Side-chain changes in a minibinder against ribonuclease VapC

The starting design was an 86-residue minibinder that laid its third helix across a mostly helical surface of ribonuclease VapC from Rhizobiaceae. All structures and effects on binding described here are model predictions, and none was tested in an assay.

Target sequence: MFYIDTSALIALLVGETSVERVLDWFAKNGDRRTLVSEWTITEFSSALSVKARHERMPQELRQLALAGFNRMASQSLEILPIFSRHFVAAARLADDIDVGLRSGDALHLAVAMEAGAEIITLDKRFASAANALGGRSILL

Starting design: MEIKDINLKALKHMTQEERKKYLREIEELLIEAKRKLKRKIESGDVSPEELERAEGDVMFLQVQAVEGAVFVEKYGILDRMERERQ

Folding the sequences together gives this model.
């Protein structure tokens, strides 16, 4: 059971250079339950907006990526709900000053750990932080 | 085409007509995978492992169909932009 983070979803749906690593992983593992959360919905839209502004992404490509994400999330991915307990767990994970986990990543980690899921990410810092805090992650 | 033969990386090097054909083949595999799953559920005489494999095929093909559709449109847009620059 896998929890895919926003970095990998952006690469997949926008078609960044790293998309080949994400595609190769899905080719091998895509028959398994792949989870996201309600937080992923917000974070994907935000990350896509930031990327589109910085890279001056053509509006057609931005619109396509957002539509593709919404379709994938509704048809192919399992969206986990987020509850108060996840925010509390995320706060405890973020308390580790040596790891320095960002709040959004802490929420992902809290949800993934409760689900018993392995995090799939392109973000080296998040992968390292997740492993350091007792989670499981695969850096693509 | 079989499930194991799907390679979305190949779409980059196809014409738009070849991409659309490739996507249709993926969508046909998905339709068949859904039919197989429905028959196994309705029969009720399948092992848990057999049911899990049928569910996994549908999940995999759903992702491939969505991603394939995104890539077909993306490469069509990029090909148009390239022609307009020339």
């Amino acid at each position: 059971m896998f929890y895919i983070d926003t970095s990998a979803l952006i690469a997949l749906l926008v078609g960044e250079t790293s998309v080949e690593r994400v595609l190769d992983w899905f080719a091998k593992n895509g028959d398994r339950r792949t989870l996201v959360s309600e937080w992923t919905i917000t974070e994907f839209s935000s990350a896509l907006s930031v990327k589109a502004r910085h890279e001056r992404m053509p509006q057609e490509l931005r619109q396509l990526a957002l539509a593709g994400f919404n379709r994938m999330a509704s048809q192919s991915l399992e969206i986990l709900p987020i509850f108060s307990r996840h925010f509390v767990a995320a706060a405890r994970l973020a308390d580790d000053i040596d790891v320095g986990l960002r709040s959004g990543d802490a929420l992902h980690l809290a949800v993934a750990m409760e689900a018993g899921a392995e995090i799939i990410t392109l973000d080296k810092r998040f992968a390292s932080a997740a492993n350091a805090l007792g989670g499981r992650s695969i850096l693509l | 085409m079989e499930i194991k033969d799907i390679n979305l990386k190949a779409l980059k090097h196809m014409t738009q007509e070849e991409r659309k054909k490739y996507l249709r083949e993926i969508e046909e595999l998905l339709i068949e995978a859904k039919r197989k799953l429905k028959r196994k559920i309705e029969s009720g005489d399948v092992s848990p492992e057999e049911l899990e494999r049928a569910e996994g095929d549908v999940m995999f093909l759903q992702v491939q169909a969505v991603e394939g559709a995104v890539f077909v449109e993306k490469y069509g847009i990029l090909d148009r932009m390239e022609r307009e620059r020339q």

The contacting face of helix 3 ran from binder M59 and F60, beside the target loop at G30 to R33, to binder I77, R80 and M81, beside target P58, E60 and L61. Helix 1 added a salt bridge from binder K9 to target D24. Each round altered the best design so far, called the incumbent, and was judged against it.

1. The first change, E67L, replaced a helix 3 glutamate that lay against target L12. It is expected to enhance affinity greatly, and the variant became the incumbent. The leucine kept target L12 and also reached M72, while binder K74 lost a hydrogen bond to the backbone of target V14. The likely explanation was that this nonpolar patch suited leucine much better than a carboxylate, which is costly to remove from water.

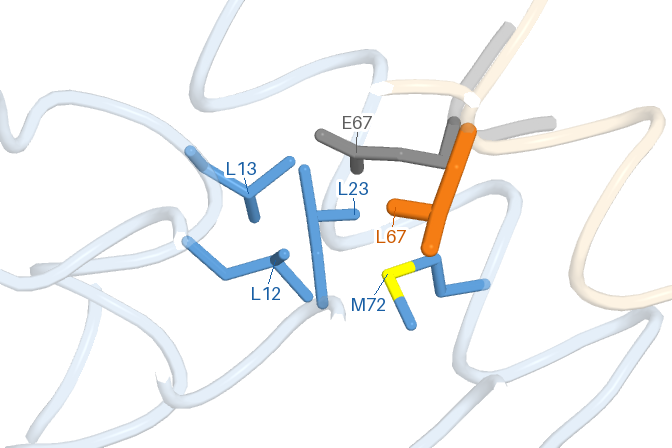
E67L, with the old side chain in gray, the new one in orange, and target L12, L13, L23 and M72 in blue. In every panel, a dashed line is a polar contact in that particular model; only those that persist from model to model count as bonds in the text.

2. I77K and M81I were made together, farther along helix 3. Binder I77 had rested on target E60 and L61, and binder M81 on target P58. The pair is expected to hurt badly, so the incumbent stayed. The variant could not be placed reliably on the target, leaving no new contacts to interpret. A charge against target L61 or a shorter, branched side chain at position 81 could have spoiled the packing, but the round did not separate them.

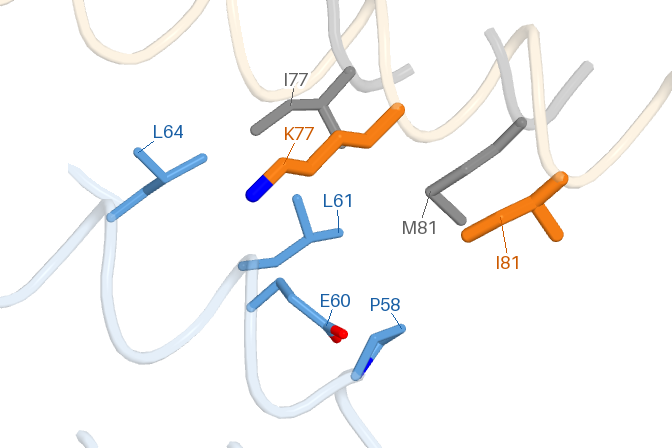
I77K and M81I with target P58, E60, L61 and L64.

3. This round combined Q64M and V70F. Binder Q64 had only grazed target F26 and A27, and binder V70 had touched target L64. Together the changes are expected to help, and both were carried forward. The methionine settled against target F26, and the phenylalanine spanned target L13, L64 and G68. Binder L67, F71 and M81 gained contacts with target F26, L12 and L61, respectively, although binder Q62 lost a backbone hydrogen bond to target S76. Fuller nonpolar packing probably accounted for the gain, which could not be assigned to either change alone.

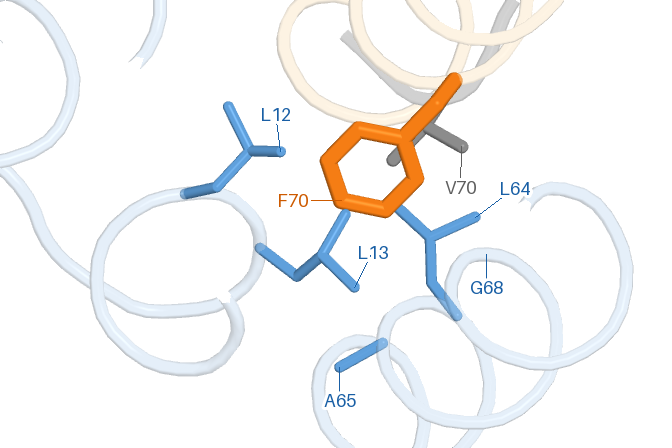
V70F with target L12, L13, L64, A65 and G68.

4. F71D replaced a ring that touched target L12, V19 and L23, while R80K replaced an arginine salt-bridged to target E60. This combination is expected to reduce affinity and was not kept. The aspartate scarcely reached target L23, the lysine found no lasting partner, and binder L8 came away from target L23. Lost nonpolar packing, the lost salt bridge or both may have been responsible.

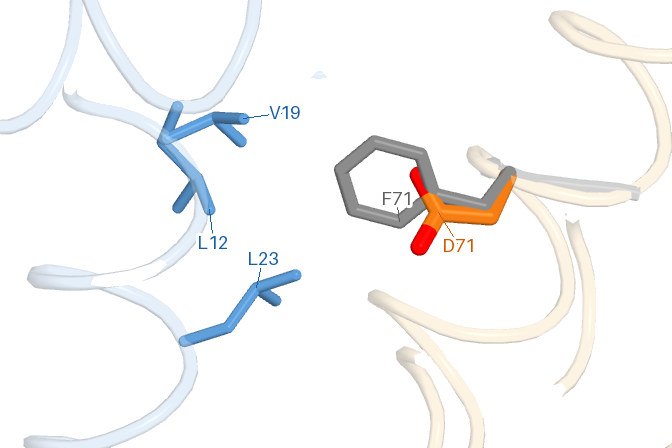
F71D with target L12, V19 and L23.

5. L67S changed the leucine that now lay among target L12, F26 and M72. A large reduction in affinity is expected, and the leucine was retained. The serine hydrogen-bonded to the backbone of target L12, and the binder shifted. Binder L8, K9 and F60 lost their respective links to target L23, D24 and the G30 backbone. New polar contacts formed with target R71 and Q75, but binder E52 came close to the like-charged target D31. Together with round 1, this suggested that position 67 needed nonpolar bulk, beyond the mere absence of charge.

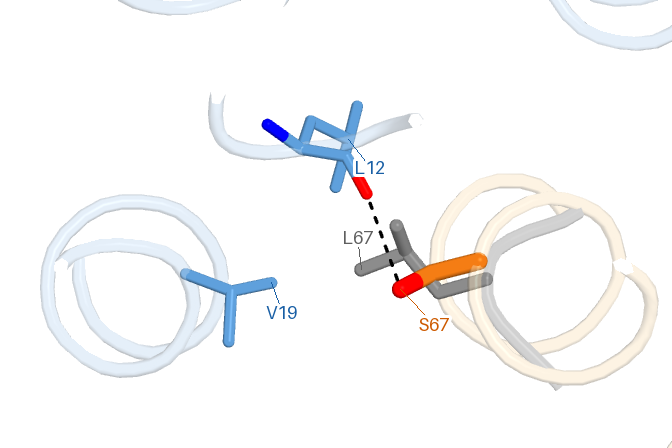
L67S with target L12 and V19, the old binder superimposed on the new pose.

6. E73W put tryptophan in place of a glutamate that leaned on target L64. Affinity is expected to stay about the same, and the incumbent stood. The large ring touched only that same leucine, which may explain why its extra surface added little.

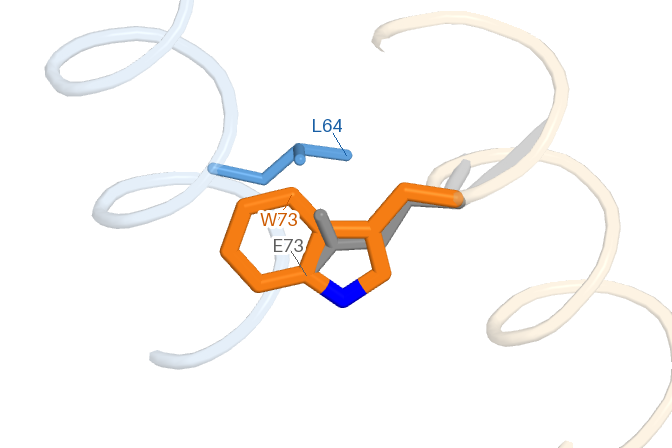
E73W beside target L64.

7. R85K exchanged one basic residue for another near the binder's C terminus, where the arginine had no stable contact with the target. The change is expected neither to help nor to hurt, and it was dropped. Binder Q62 and V63 gained contact with target S76, but the lysine itself remained unengaged, as suited a position outside the interface.

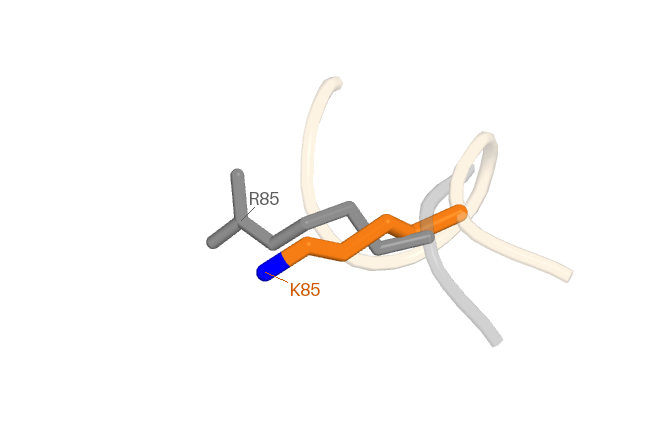
R85K, with no target residue near enough to be drawn.

8. M81Y replaced the methionine lying over target P58 and L61. No appreciable effect on affinity is expected, so methionine stayed. The tyrosine preserved both contacts and added a hydrogen bond to target E60. That bond may simply have replaced bonds to water, for little net gain.

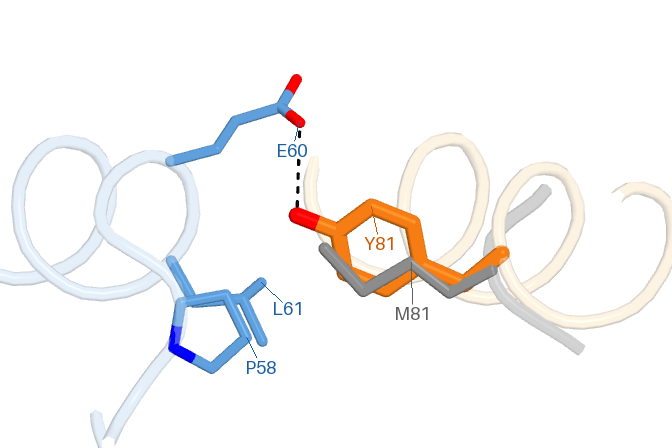
M81Y with target P58, E60 and L61.

9. On helix 1, L8Y altered a leucine in contact with target L23. It is expected to hurt, and the incumbent was kept. The tyrosine still touched target L23, and binder V63 gained contact with target S76, so the contacts did not explain the decline.

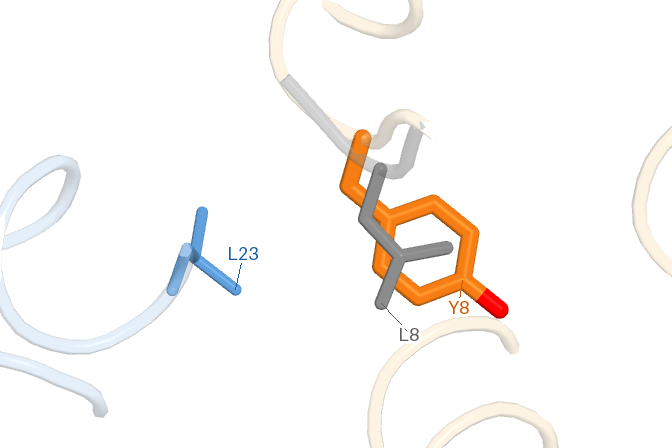
L8Y beside target L23.

10. V66D introduced a negative charge where valine had met target R71, M72 and Q75. This is expected to leave affinity essentially unchanged and was not adopted. The aspartate formed a salt bridge with target R71 and hydrogen bonds to Q75 and S76. It no longer touched target M72, however, and binder F70 lost target G68. The polar gains plausibly just balanced the lost packing and the cost of shedding water.

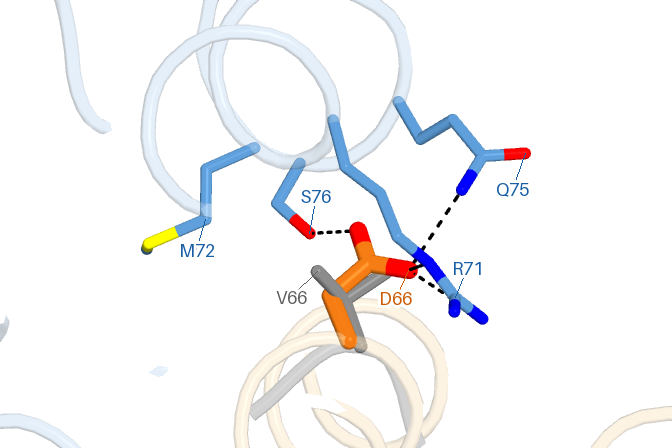
V66D with target R71, M72, Q75 and S76.

11. V66L changed the same valine, beside target R71, M72 and Q75, and E73A shortened the glutamate on target L64. The pair is expected to make little difference, and the incumbent remained. Both new residues kept their predecessors' partners. Alongside rounds 6 and 10, this implied that both positions were tolerant of size and charge.

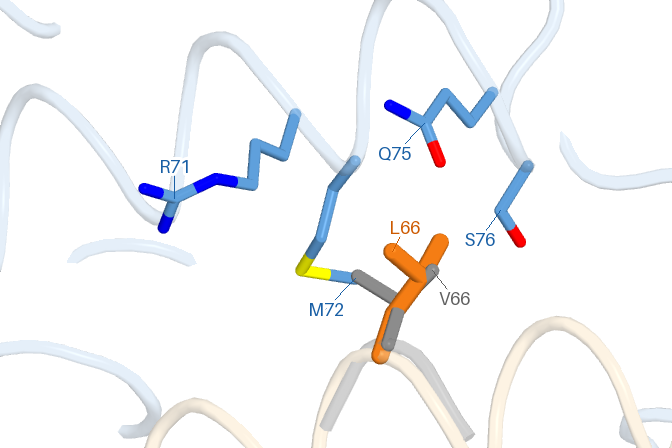
V66L with target R71, M72, Q75 and S76.

12. Q62Y was paired with K74W. Binder Q62 had brushed target Q75 and S76, and binder K74 had lain against target L64. Their joint effect is expected to be neutral, and neither was kept. Binder Y62 made a backbone hydrogen bond to target S76, while the tryptophan covered target V14, L61 and L64. The contacts did not reveal why this wider coverage brought no benefit.

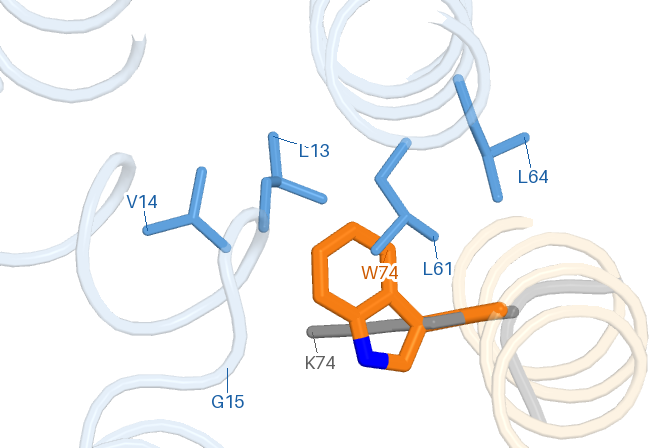
K74W, from the paired variant, with target L13, V14, G15, L61 and L64.

13. K74W was then made alone, again replacing the lysine on target L64. It is expected neither to enhance nor to reduce affinity, so lysine stayed. The tryptophan again reached target V14, L61 and L64, and binder Q62 formed the backbone bond to target S76 without being changed. It therefore seemed unlikely that Q62Y had masked a gain in round 12.

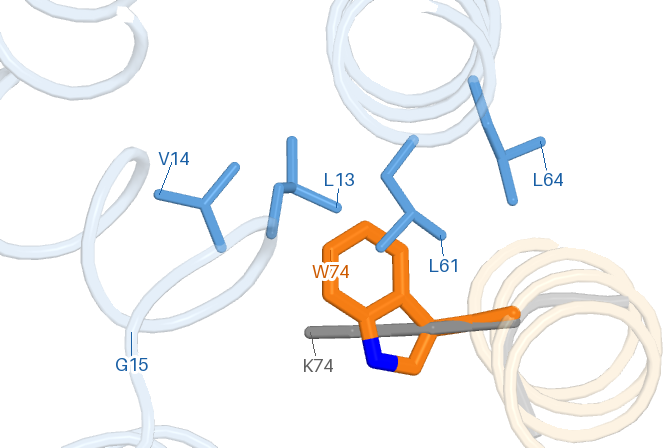
K74W alone, with target L13, V14, G15, L61 and L64.

14. M81F put phenylalanine where methionine had touched target P58 and L61. Much the same affinity is expected, and the incumbent held. The ring kept both partners. As with tyrosine in round 8, an aromatic side chain apparently served this patch no better than methionine.

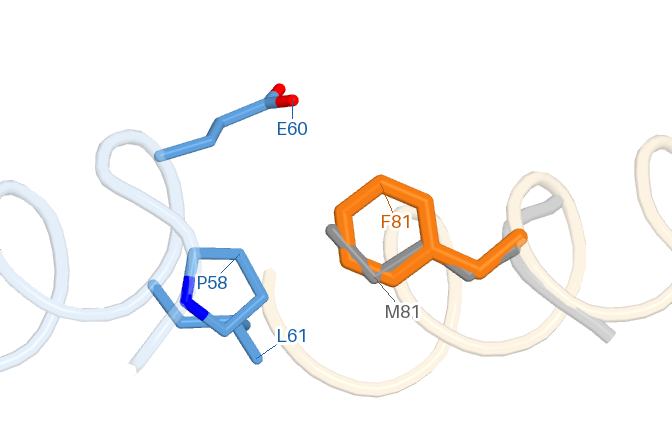
M81F with target P58, E60 and L61.

15. K9L and V63R came together. Binder K9 had touched target E20 and L23 and formed a salt bridge with D24, while binder V63 had rested on target F26. On balance the pair is expected to have little effect, and it was set aside. The leucine kept target E20 and L23 but lost the bridge. The arginine lay against target F26 and G30 and hydrogen-bonded to G30, R32 and S76, while binder F60 lost its backbone bond to target G30. Gains and losses may have cancelled, or each may have been small.

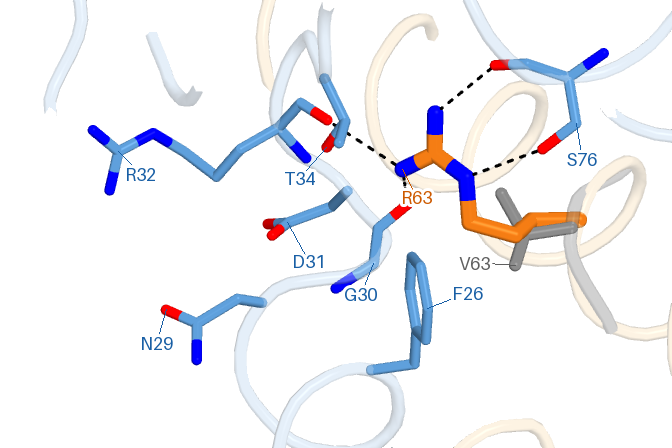
V63R with target F26, G30, R32, S76 and neighboring residues.

16. K74Y substituted tyrosine for the lysine beside target L64. Affinity is expected to remain comparable, and the change was not retained. The tyrosine touched target L61 and L64 and hydrogen-bonded to the backbone of target V14, but binder L78 lost its contact with target L61. Since tryptophan had also been neutral, extra contacts from position 74 appeared to count for little.

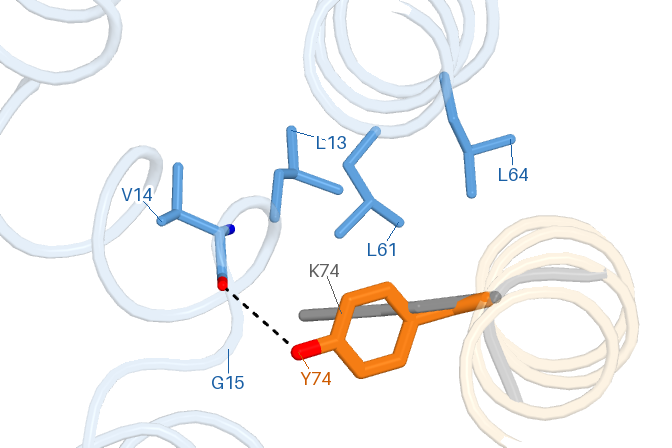
K74Y with target L13, V14, G15, L61 and L64.

The best design overall was the incumbent from round 3, carrying Q64M, E67L and V70F. These changes are expected to enhance affinity greatly over the start, and the interface was predicted with confidence.

Final design: MEIKDINLKALKHMTQEERKKYLREIEELLIEAKRKLKRKIESGDVSPEELERAEGDVMFLQVMAVLGAFFVEKYGILDRMERERQ

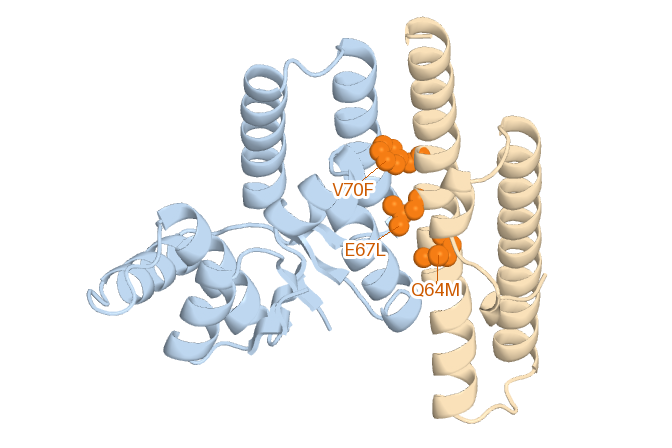
The whole final complex, with the target in pale blue, the binder in pale orange, and the side chains that differ from the start as orange spheres.

Against this target, the predictions favored a continuous nonpolar face on helix 3. The clearest preference was for leucine at binder position 67, against target L12, F26 and M72, where glutamate and serine both fared far worse. Methionine at 64 and phenylalanine at 70 were favored as a pair, extending that face over target F26, L13, L64 and G68. The predictions also favored keeping binder L8 rather than tyrosine and, on the evidence of paired changes only, the aromatic F71, the aliphatic I77 and the salt-bridging R80. Binder positions 62, 66, 73, 74 and 85 accepted the substitutions tried, and 81 accepted aromatic rings, but added bulk or hydrogen bonds there brought no predicted gain. The main thing to avoid was a charged or small polar residue at 67, and probably a charge at 71 or 77, where the binder covered the target's nonpolar side chains.